User: The target is a type II toxin-antitoxin system RelE/ParE family toxin from Chitinophagaceae, possibly one domain of it.

Target sequence: MIYNVVFSDRSRKELEESWAWYEERQYGLGDRFSEAVINVIEQIETDPDKGLSRNTRFREAIVKTFPFLVIYRVDKQDKVIFIHSIFHSNRNPRGKYKV

The starting binder is an antibody Fv, each chain numbered sequentially from its first residue: VH: QVQLKESGPGLVAPSQSLSITCTVSGLSLDDSIFNWVRQPPGKGLEWLGMIDEDGFKNYNSTLKSRLSISKDNSKSQIFLKMNSLQTIDDARYYCVRQKDDDEPYDYWGQGTLVTVSA VL: QAVVTQESALTTSPGETVTLTCRSSTGAVTDRNDANWVQEKPDHLFTGLIGATSNRAPGVPARFSGSLIGDKAALTITGAQTEDEAIYFCALLENEEIVFGGGTKLTVL

Here is the predicted structure of the unmutated complex.
């Protein structure tokens, strides 16, 4: 089954900002972070229902090694995985689903 | 103030389709999630599905093949369509507002009674 | 297929504290189940009380509180009033879908 992965404006910004934050701490660490996120997204493509359900719209999957969640929804009709947020686990969880 | 009002056909013949309209006043459809819930006579509540601010939809998986939810922001209306009705679909149908995912189901319409004549 | 179970009926008196519970057939209820509580009064008058386990809706009296107790969600009415006589439904998130309990009829005598 082939899904198209689409990033929201929010998730693109969060990926870029978190990449920069890690790269500033250690050269190459931003790339390791981005690779970990991509690996989780590839797992979601294989099994879109694997992430934990948090509400009627979104599921979440843990990014390995880094304290982040990939928050996503699945449109099975249009075969789209919509990446809503790459969310830092220590942030206020009430902000997970905001635009 | 906020008001949700369902309008439906009342009586539906078996195997026919149901269309219910929820007319919303006192708030914008652009900043809320709307759910459809039904209550069969003498029974509890059953969630049917939802539509969010952006038009994303999710449905009760046991019914999803027969359900369609949509909205018209310009008319402040939310629609439920259900196909192939049988007497098991007798219920009072409600539209229900939720401000956001982690908020209560705070506004309910009065509900509209739908009876499928045998 | 998840089944959500509530007490069918409870009786209390004005001024007493009463706790209604909500159990899932799939396991312990946690914050991931996004427990909601809804009040039904006569003639199909529904009011949302609690979302996200403990988040009280605006305008809902402070005597209503939501929590997790053991492996269940709970609605506690501290100092019940005669107007609290109603049917109370819980709703739990189960795998992106909402499942309602059967409702608890609360009588206040």
């Amino acid at each position: 089954m082939i899904y198209n992965v689409v990033f929201s404006d929010r998730s693109r910004k969060e990926l870029e900002e978190s990449w920069a934050w890690y790269e500033e701490r250690q050269y190459g660490l931003g790339d390791r972070f981005s690779e970990a996120v991509i690996n989780v997204i590839e797992q979601i493509e294989t099994d879109p229902d694997k992430g934990l359900s948090r509400n009627t719209r979104f599921r979440e999957a843990i990014v390995k090694t880094f304290p982040f969640l990939v928050i996503y929804r699945v449109d099975k009709q249009d075969k789209v995985i919509f990446i809503h947020s790459i969310f830092h686990s220590n942030r206020n969880p009430r902000g997970k689903y905001k635009v | 103030q906020v008001q949700l009002k369902e309008s439906g056909p009342g009586l539906v013949a078996p195997s026919q389709s149901l269309s219910i309209t929820c007319t919303v006043s006192g708030l914008s459809l652009d900043d809320s999630i709307f759910n459809w819930v039904r209550q069969p006579p003498g029974k509890g509540l059953e969630w049917l599905g939802m539509i969010d601010e952006d038009g994303f939809k999710n449905y009760n998986s046991t019914l999803k093949s027969r359900l369609s939810i949509s909205k018209d922001n310009s008319k402040s209306q939310i629609f439920l369509k259900m196909n192939s009705l049988q007497t098991i679909d007798d219920a009072r149908y409600y539209c229900v507002r939720q401000k956001d995912d982690d908020e209560p189901y705070d506004y309910w319409g009065q509900g509209t009674l739908v009876t499928v004549s045998a | 297929q998840a089944v959500v179970t509530q007490e069918s009926a409870l009786t209390t008196s004005p001024g007493e504290t009463v706790t209604l519970t909500c159990r899932s057939s799939t396991g312990a209820v946690t914050d991931r189940n996004d427990a909601n509580w809804v009040q039904e009064k006569p003639d199909h008058l529904f009011t949302g009380l609690i979302g996200a386990t403990s988040n009280r809706a605006p305008g809902v009296p402070a005597r209503f509180s939501g929590s997790l107790i053991g492996d269940k969600a709970a609605l506690t009415i501290t100092g019940a009033q005669t107007e609290d006589e109603a049917i109370y439904f819980c709703a739990l998130l189960e795998n992106e879908e909402i499942v309602f309990g059967g409702g608890t009829k609360l009588t206040v005598l």

All structures and all effects on binding discussed here come from computation; none has been measured.

Trial 1 combines heavy Asn58Gln in CDR-H2 with light Asn55Tyr in CDR-L2 and light Glu96Trp in CDR-L3. What did the old residues touch, and how does the variant fare?

Model: The starting design, the first parent, has no reliably modelled placement on the target, so the contacts of all three old residues are unknown. The variant scores below the parent, which stays in place. The new residues have no dependable placement either, so the contacts offer no explanation.

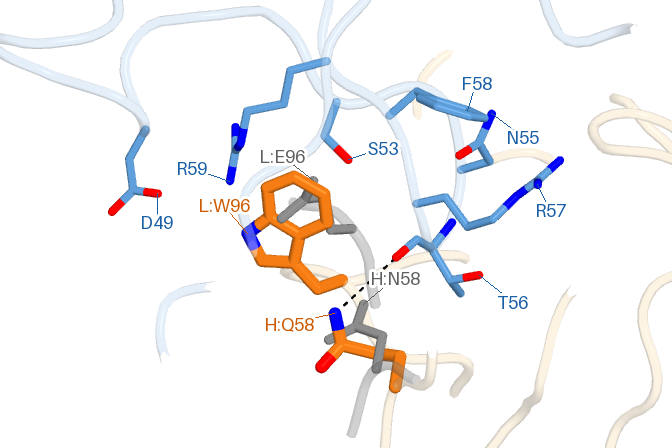
Close-up of heavy Asn58Gln and light Glu96Trp, with old side chains gray, new ones orange and target residues, including Thr56, Arg57 and Arg59, blue. Only one of the repeated predictions is pictured each time, with dashes for its possible hydrogen bonds; the description keeps to bonds found in a majority of the models.

User: Trial 2 makes three CDR-H2 substitutions: heavy Asp52Leu/Phe56Gln/Asn58Tyr. What happens?

Model: Again, the parent gives no trustworthy contacts for the old residues. Predicted affinity falls, and the parent is kept. Two of the changes swap character, acid to greasy at 52 and aromatic to polar at 56, but with no settled pose the cause stays open.

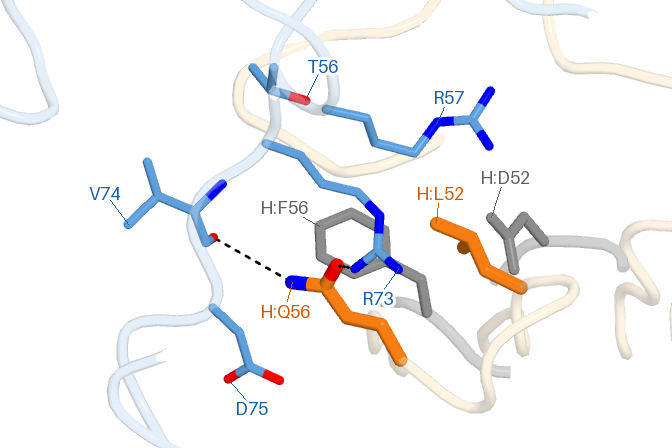
Close-up of heavy Phe56Gln and Asp52Leu, with target residues Arg57, Arg73 and Asp75 among those drawn.

User: Trial 3 joins heavy Phe56Glu with light Arg32Asn in CDR-L1 and light Asn55Trp in CDR-L2. Does that do any better?

Model: The old contacts are as uncertain as before. This variant also scores below the parent, so none of its substitutions is carried forward. No contact can be read with confidence on either side of the change, and the result can't be pinned on one residue.

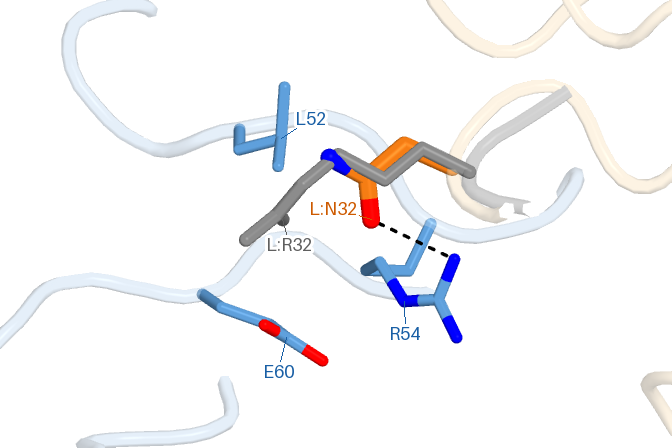
Close-up of light Arg32Asn, with target residues Leu52, Arg54 and Glu60.

User: Trial 4 pairs heavy Glu103Asp in CDR-H3 with light Glu96Leu in CDR-L3. And here?

Model: Neither glutamate has a contact that can be trusted in the parent. With both substitutions the variant scores above it and becomes the new parent. A reliable interface now appears: heavy Asp103 forms a salt bridge with target Arg94, while light Leu96 packs against Ser53, Thr56, Arg57 and Arg59 and its backbone hydrogen-bonds to Ser53. Removing an acid from light 96 may let a nonpolar side chain fill that spot, but the pair was tested together, so neither change earns the credit alone.

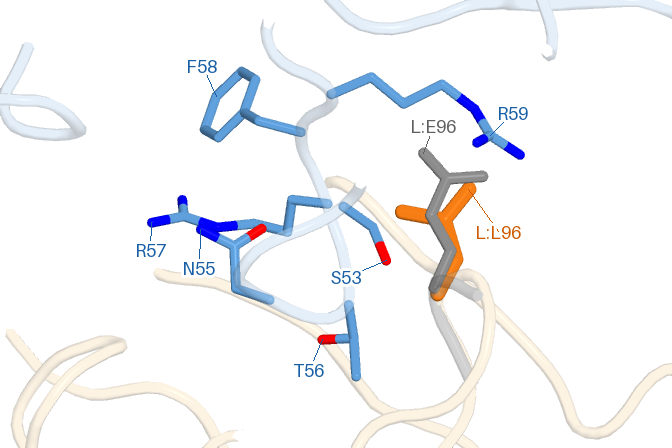
Close-up of light Glu96Leu, with target residues Ser53, Thr56, Arg57 and Arg59 among those drawn.

User: Trial 5 is a single substitution in CDR-L3, light Leu93Trp. What was the leucine doing?

Model: It packs on target Ser53, Arg54, Asn55 and Thr56. With tryptophan there, the variant scores far below the parent, and leucine stays. The modelled placement is no longer dependable, so there are no new contacts to compare. Tryptophan's bulk may be too much for this position.

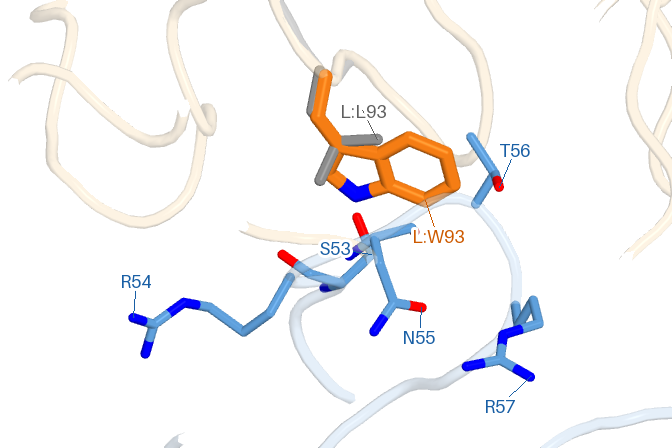
Close-up of light Leu93Trp, laid onto the earlier design's pose, with target residues Ser53, Arg54, Asn55 and Thr56 among those drawn.

User: Trial 6 takes heavy Met50Asn/Glu53Tyr, both in CDR-H2, together with light Arg32Asn. What is at stake?

Model: In the parent, heavy Met50 packs on target Arg57 and heavy Glu53 forms a salt bridge with the same arginine. Light Arg32 touches Leu52 and Arg54 and pairs with Glu60, though its charge also sits close to that of Arg54. Predicted affinity falls steeply, and the parent remains. No firm contacts replace the old ones. Losing the acid that faces Arg57 probably hurts, but the trial doesn't separate the three changes.

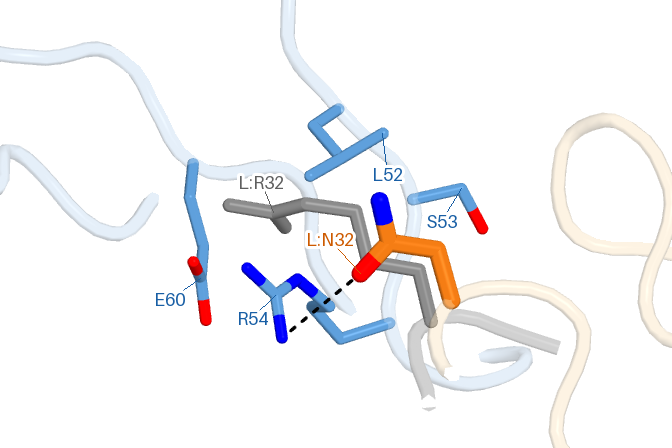
Close-up of light Arg32Asn in this second combination, with target residues Leu52, Ser53, Arg54 and Glu60.

User: Trial 7 brings heavy Asp54Ile in CDR-H2, heavy Asp100Leu in CDR-H3 and light Leu93His. How does it compare?

Model: In the parent, heavy Asp54 has only a marginal contact with Val99, heavy Asp100 has a salt bridge with Lys98, and light Leu93 packs as described in trial 5. The variant scores far above the parent, and all three substitutions carry forward. Ile54 only grazes Arg73; Leu100 trades the salt bridge for packing on Tyr97 and Lys98; His93 keeps Arg54 and Asn55. Elsewhere, heavy Phe56 gains contact with Asp75, and heavy Asp101 with Arg57 and Phe58. That wider packing may explain the gain, which belongs to the set.

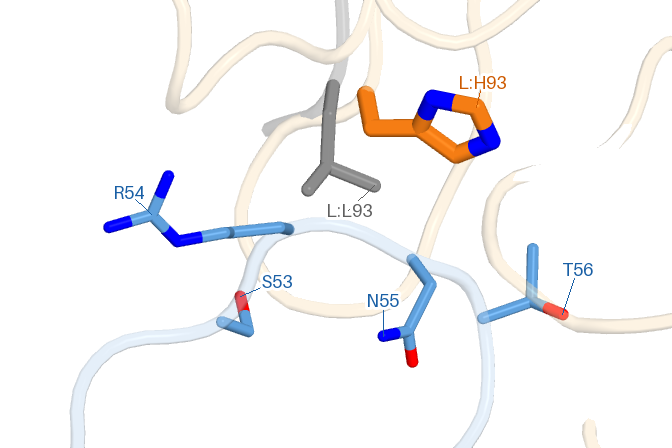
Close-up of light Leu93His, with target residues Ser53, Arg54, Asn55 and Thr56.

User: Trial 8 tries heavy Asp52Ser/Phe56Met with light Leu96Ile. What do those positions hold?

Model: Heavy Asp52 packs on and salt-bridges Arg57. Heavy Phe56 covers Arg57, Arg73, Val74 and Asp75, and light Leu96 lies against Ser53 and the stretch from Thr56 to Arg59. The variant scores far below the parent, which holds. Its pose is unreliable, so new contacts can't be named. Loss of the charge at 52 is one plausible factor among three.

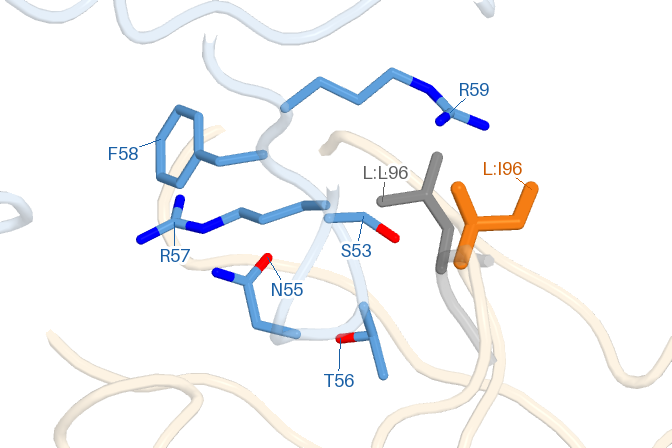
Close-up of light Leu96Ile, laid onto the earlier design's pose, with target residues Ser53, Thr56, Phe58 and Arg59 among those drawn.

User: Trial 9 changes one residue, heavy Ile54Asp, restoring the starting residue there. Does it matter?

Model: Isoleucine makes only slight contact with Arg73. With aspartate, predicted affinity rises, and heavy Asp54 joins the parent. It now forms a salt bridge with Arg73, while heavy Leu100 loses its packing on Tyr97. Since this is a lone substitution, the gain is its own, and opposite charges are the likely reason.

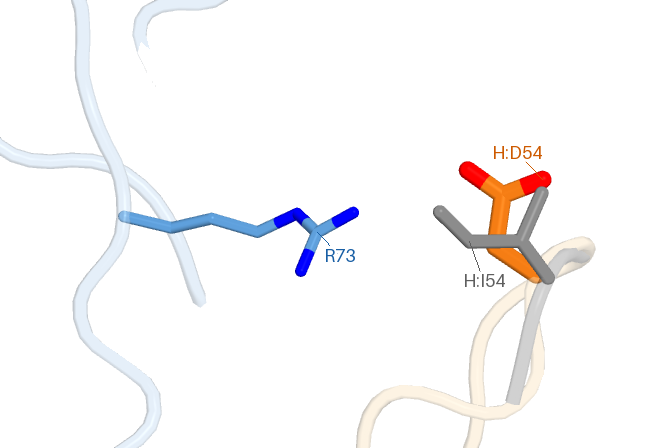
Close-up of heavy Ile54Asp, with target residue Arg73.

User: Trial 10 places two histidines, heavy Asn58His in CDR-H2 and Asp102His in CDR-H3. What do they replace?

Model: The side chain of Asn58 hydrogen-bonds to the backbone of Thr56. Asp102 packs on Arg94 and Tyr97 and salt-bridges Arg94. The double variant scores far below the parent, so both old residues stay. His58 keeps the bond to Thr56, whereas His102 gives up the salt bridge for hydrogen bonds to Tyr97 and the backbone of Arg54. The salt bridge between heavy Asp54 and Arg73 also disappears. Losing acid pairing with the target's arginines is the likelier cause.

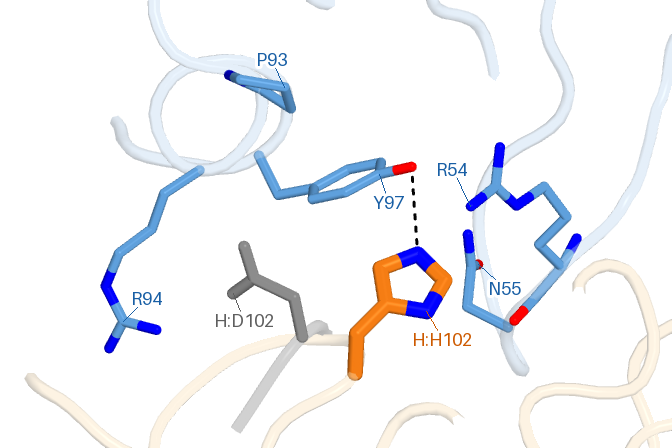
Close-up of heavy Asp102His, with target residues Arg54, Arg94 and Tyr97 among those drawn.

User: Trial 11 is light Leu96Lys alone. How does a positive charge fare?

Model: Leu96 packs on Ser53, Thr56, Arg57, Phe58 and Arg59, with a backbone hydrogen bond to Ser53. Lysine sends predicted affinity down sharply, and leucine is retained. The backbone bond survives, but the side chain now packs only on Arg59, and its charge lies near those of Arg59 and Lys76. Repulsion and lost packing probably both count.

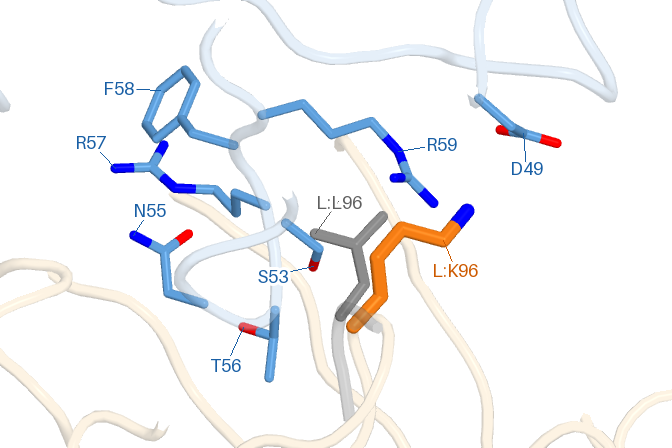
Close-up of light Leu96Lys, with target residues Ser53, Arg57, Phe58 and Arg59 among those drawn.

User: Trial 12 uses heavy Leu100Asp with light Arg32Asn/Leu96Asp. Do the acids help?

Model: In the parent, heavy Leu100 packs on Lys98, light Arg32 on Leu52, and light Leu96 as in trial 11. The variant scores far below the parent and is set aside. This happens despite new salt bridges, from heavy Asp100 to Arg57 and Lys98 and from light Asp96 to Arg59, and a hydrogen bond from light Asn32 to Arg54. Asp96 keeps its backbone bond but loses leucine's packing, a likely part of the cost.

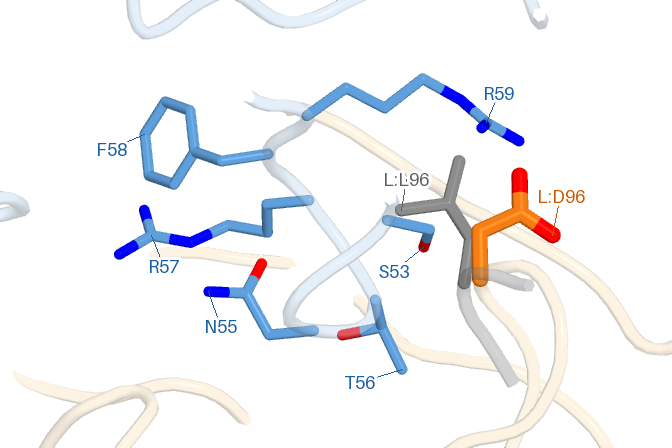
Close-up of light Leu96Asp, with target residues Ser53, Thr56, Arg57 and Arg59 among those drawn.

User: Trial 13 pairs heavy Asp102Met with light His93Ile. What changes?

Model: Asp102 has its salt bridge with Arg94 and packing on Arg94 and Tyr97; His93 packs on Arg54 and Asn55. The variant scores below the parent, which is unchanged. Met102 rests on Pro93 and Tyr97, and Ile93 keeps the histidine's contacts. The missing charge opposite Arg94 is a reasonable suspect, though the heavy Asp54 salt bridge with Arg73 is lost too.

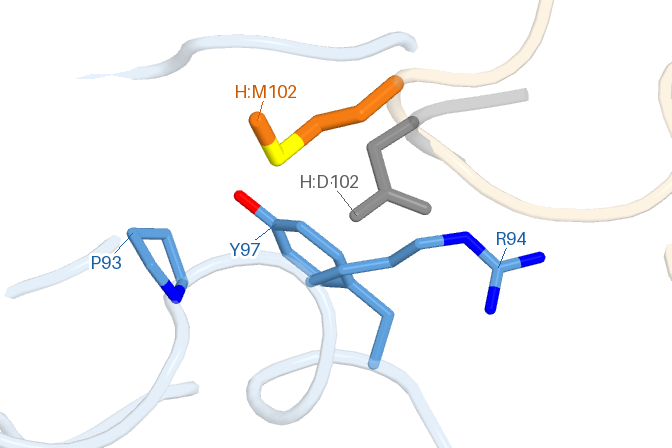
Close-up of heavy Asp102Met, with target residues Pro93, Arg94 and Tyr97.

User: Trial 14 joins light Arg32Ser with Leu96Trp. Does a larger nonpolar residue suit 96?

Model: Arg32 packs on Leu52, and Leu96 has the broad packing already described. Predicted affinity falls by a wide margin, leaving the parent as it was. Ser32 touches Leu52 and Arg54. Trp96 retains the backbone bond to Ser53, yet its packing shrinks to Thr56, which suggests that it's too large to settle where leucine does.

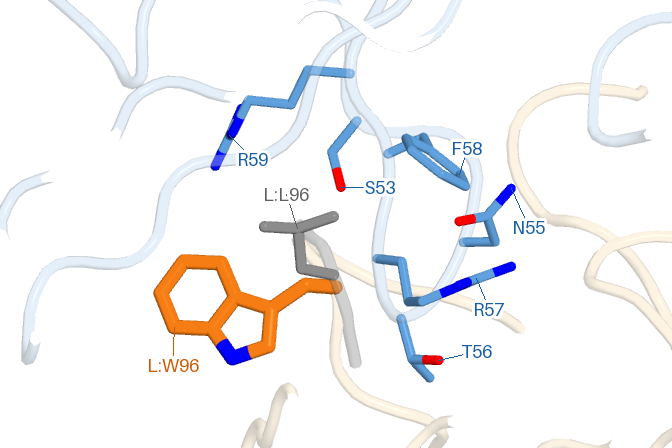
Close-up of light Leu96Trp, with target residues Ser53, Thr56, Arg57 and Phe58 among those drawn.

User: Trial 15 combines heavy Phe56Met/Asp102Glu with light Leu96Ala. What about these?

Model: Phe56 packs on Arg57, Arg73 and Asp75; Asp102 and Leu96 hold the contacts given above. The variant scores far below the parent, and nothing is carried forward. Met56 finds plenty to touch, including Val80 and Phe82, but Glu102 has no stable contact, and Ala96 keeps only its backbone bond to Ser53. Alanine is probably too small to replace leucine's packing; the share due to each change is unknown.

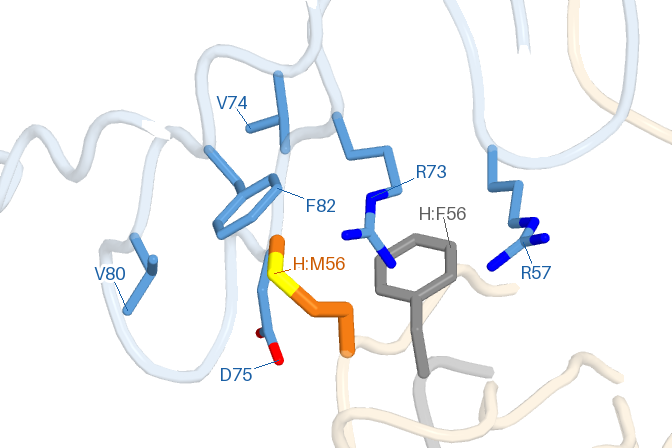
Close-up of heavy Phe56Met, with target residues Arg73, Asp75, Val80 and Phe82 among those drawn.

User: Trial 16 is light Leu96Gln on its own. Can a polar side chain of similar size stand in?

Model: Leucine's packing and backbone bond are the ones at stake. Glutamine scores below the parent, so leucine stays. Its side chain hydrogen-bonds to the backbone of Arg57 and Phe58 and packs on Ser53, Thr56 and Arg59, but the backbone bonds to Ser53 from both 96 and neighbouring light Asn95 are gone. The new polar contacts apparently don't repay those losses.

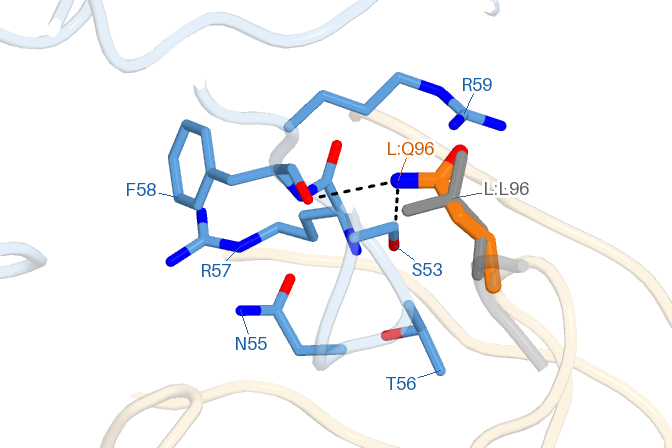
Close-up of light Leu96Gln, with target residues Ser53, Arg57, Phe58 and Arg59 among those drawn.

User: Which design stands at the end, and what does this target want from a binder?

Model: The best is the parent from trial 9, which scores far above the starting design. It differs from the start by heavy Asp100Leu/Glu103Asp and light Leu93His/Glu96Leu: VH: QVQLKESGPGLVAPSQSLSITCTVSGLSLDDSIFNWVRQPPGKGLEWLGMIDEDGFKNYNSTLKSRLSISKDNSKSQIFLKMNSLQTIDDARYYCVRQKLDDDPYDYWGQGTLVTVSA VL: QAVVTQESALTTSPGETVTLTCRSSTGAVTDRNDANWVQEKPDHLFTGLIGATSNRAPGVPARFSGSLIGDKAALTITGAQTEDEAIYFCALHENLEIVFGGGTKLTVL

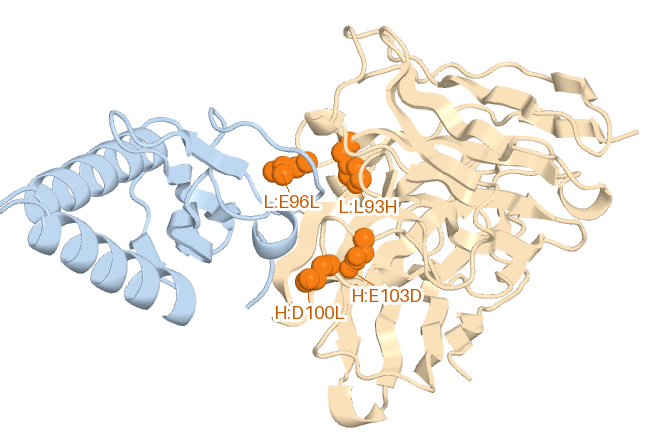
The whole final complex, with the target pale blue, the binder pale orange and the side chains that differ from the start shown as orange spheres.

The predictions favor acids on the heavy chain facing a basic patch of the target. Asp52, Glu53 and Asp101 pair with Arg57, Asp54 with Arg73, and Asp102 and Asp103 with Arg94. Only position 54 was isolated, where aspartate beats isoleucine. Every replacement at 52, 53 or 102 came in a losing combination.

Light 96 favors leucine: nonpolar and mid-sized. Lysine and glutamine each lose on their own; tryptophan, isoleucine, aspartate and alanine lose in company. A backbone bond to Ser53 isn't enough there, nor is a salt bridge with Arg59.

Other preferences are less certain. Heavy Phe56 supplies broad packing, and heavy Asn58 reaches the backbone of Thr56; their replacements all lost, but always alongside other changes. Heavy Leu100 and light His93 arrived together in a winning set, so their separate worth is unknown.

What to avoid, on these predictions, is tryptophan at light 93, positive charge at light 96, and trading away the heavy-chain acids that meet the target's arginines.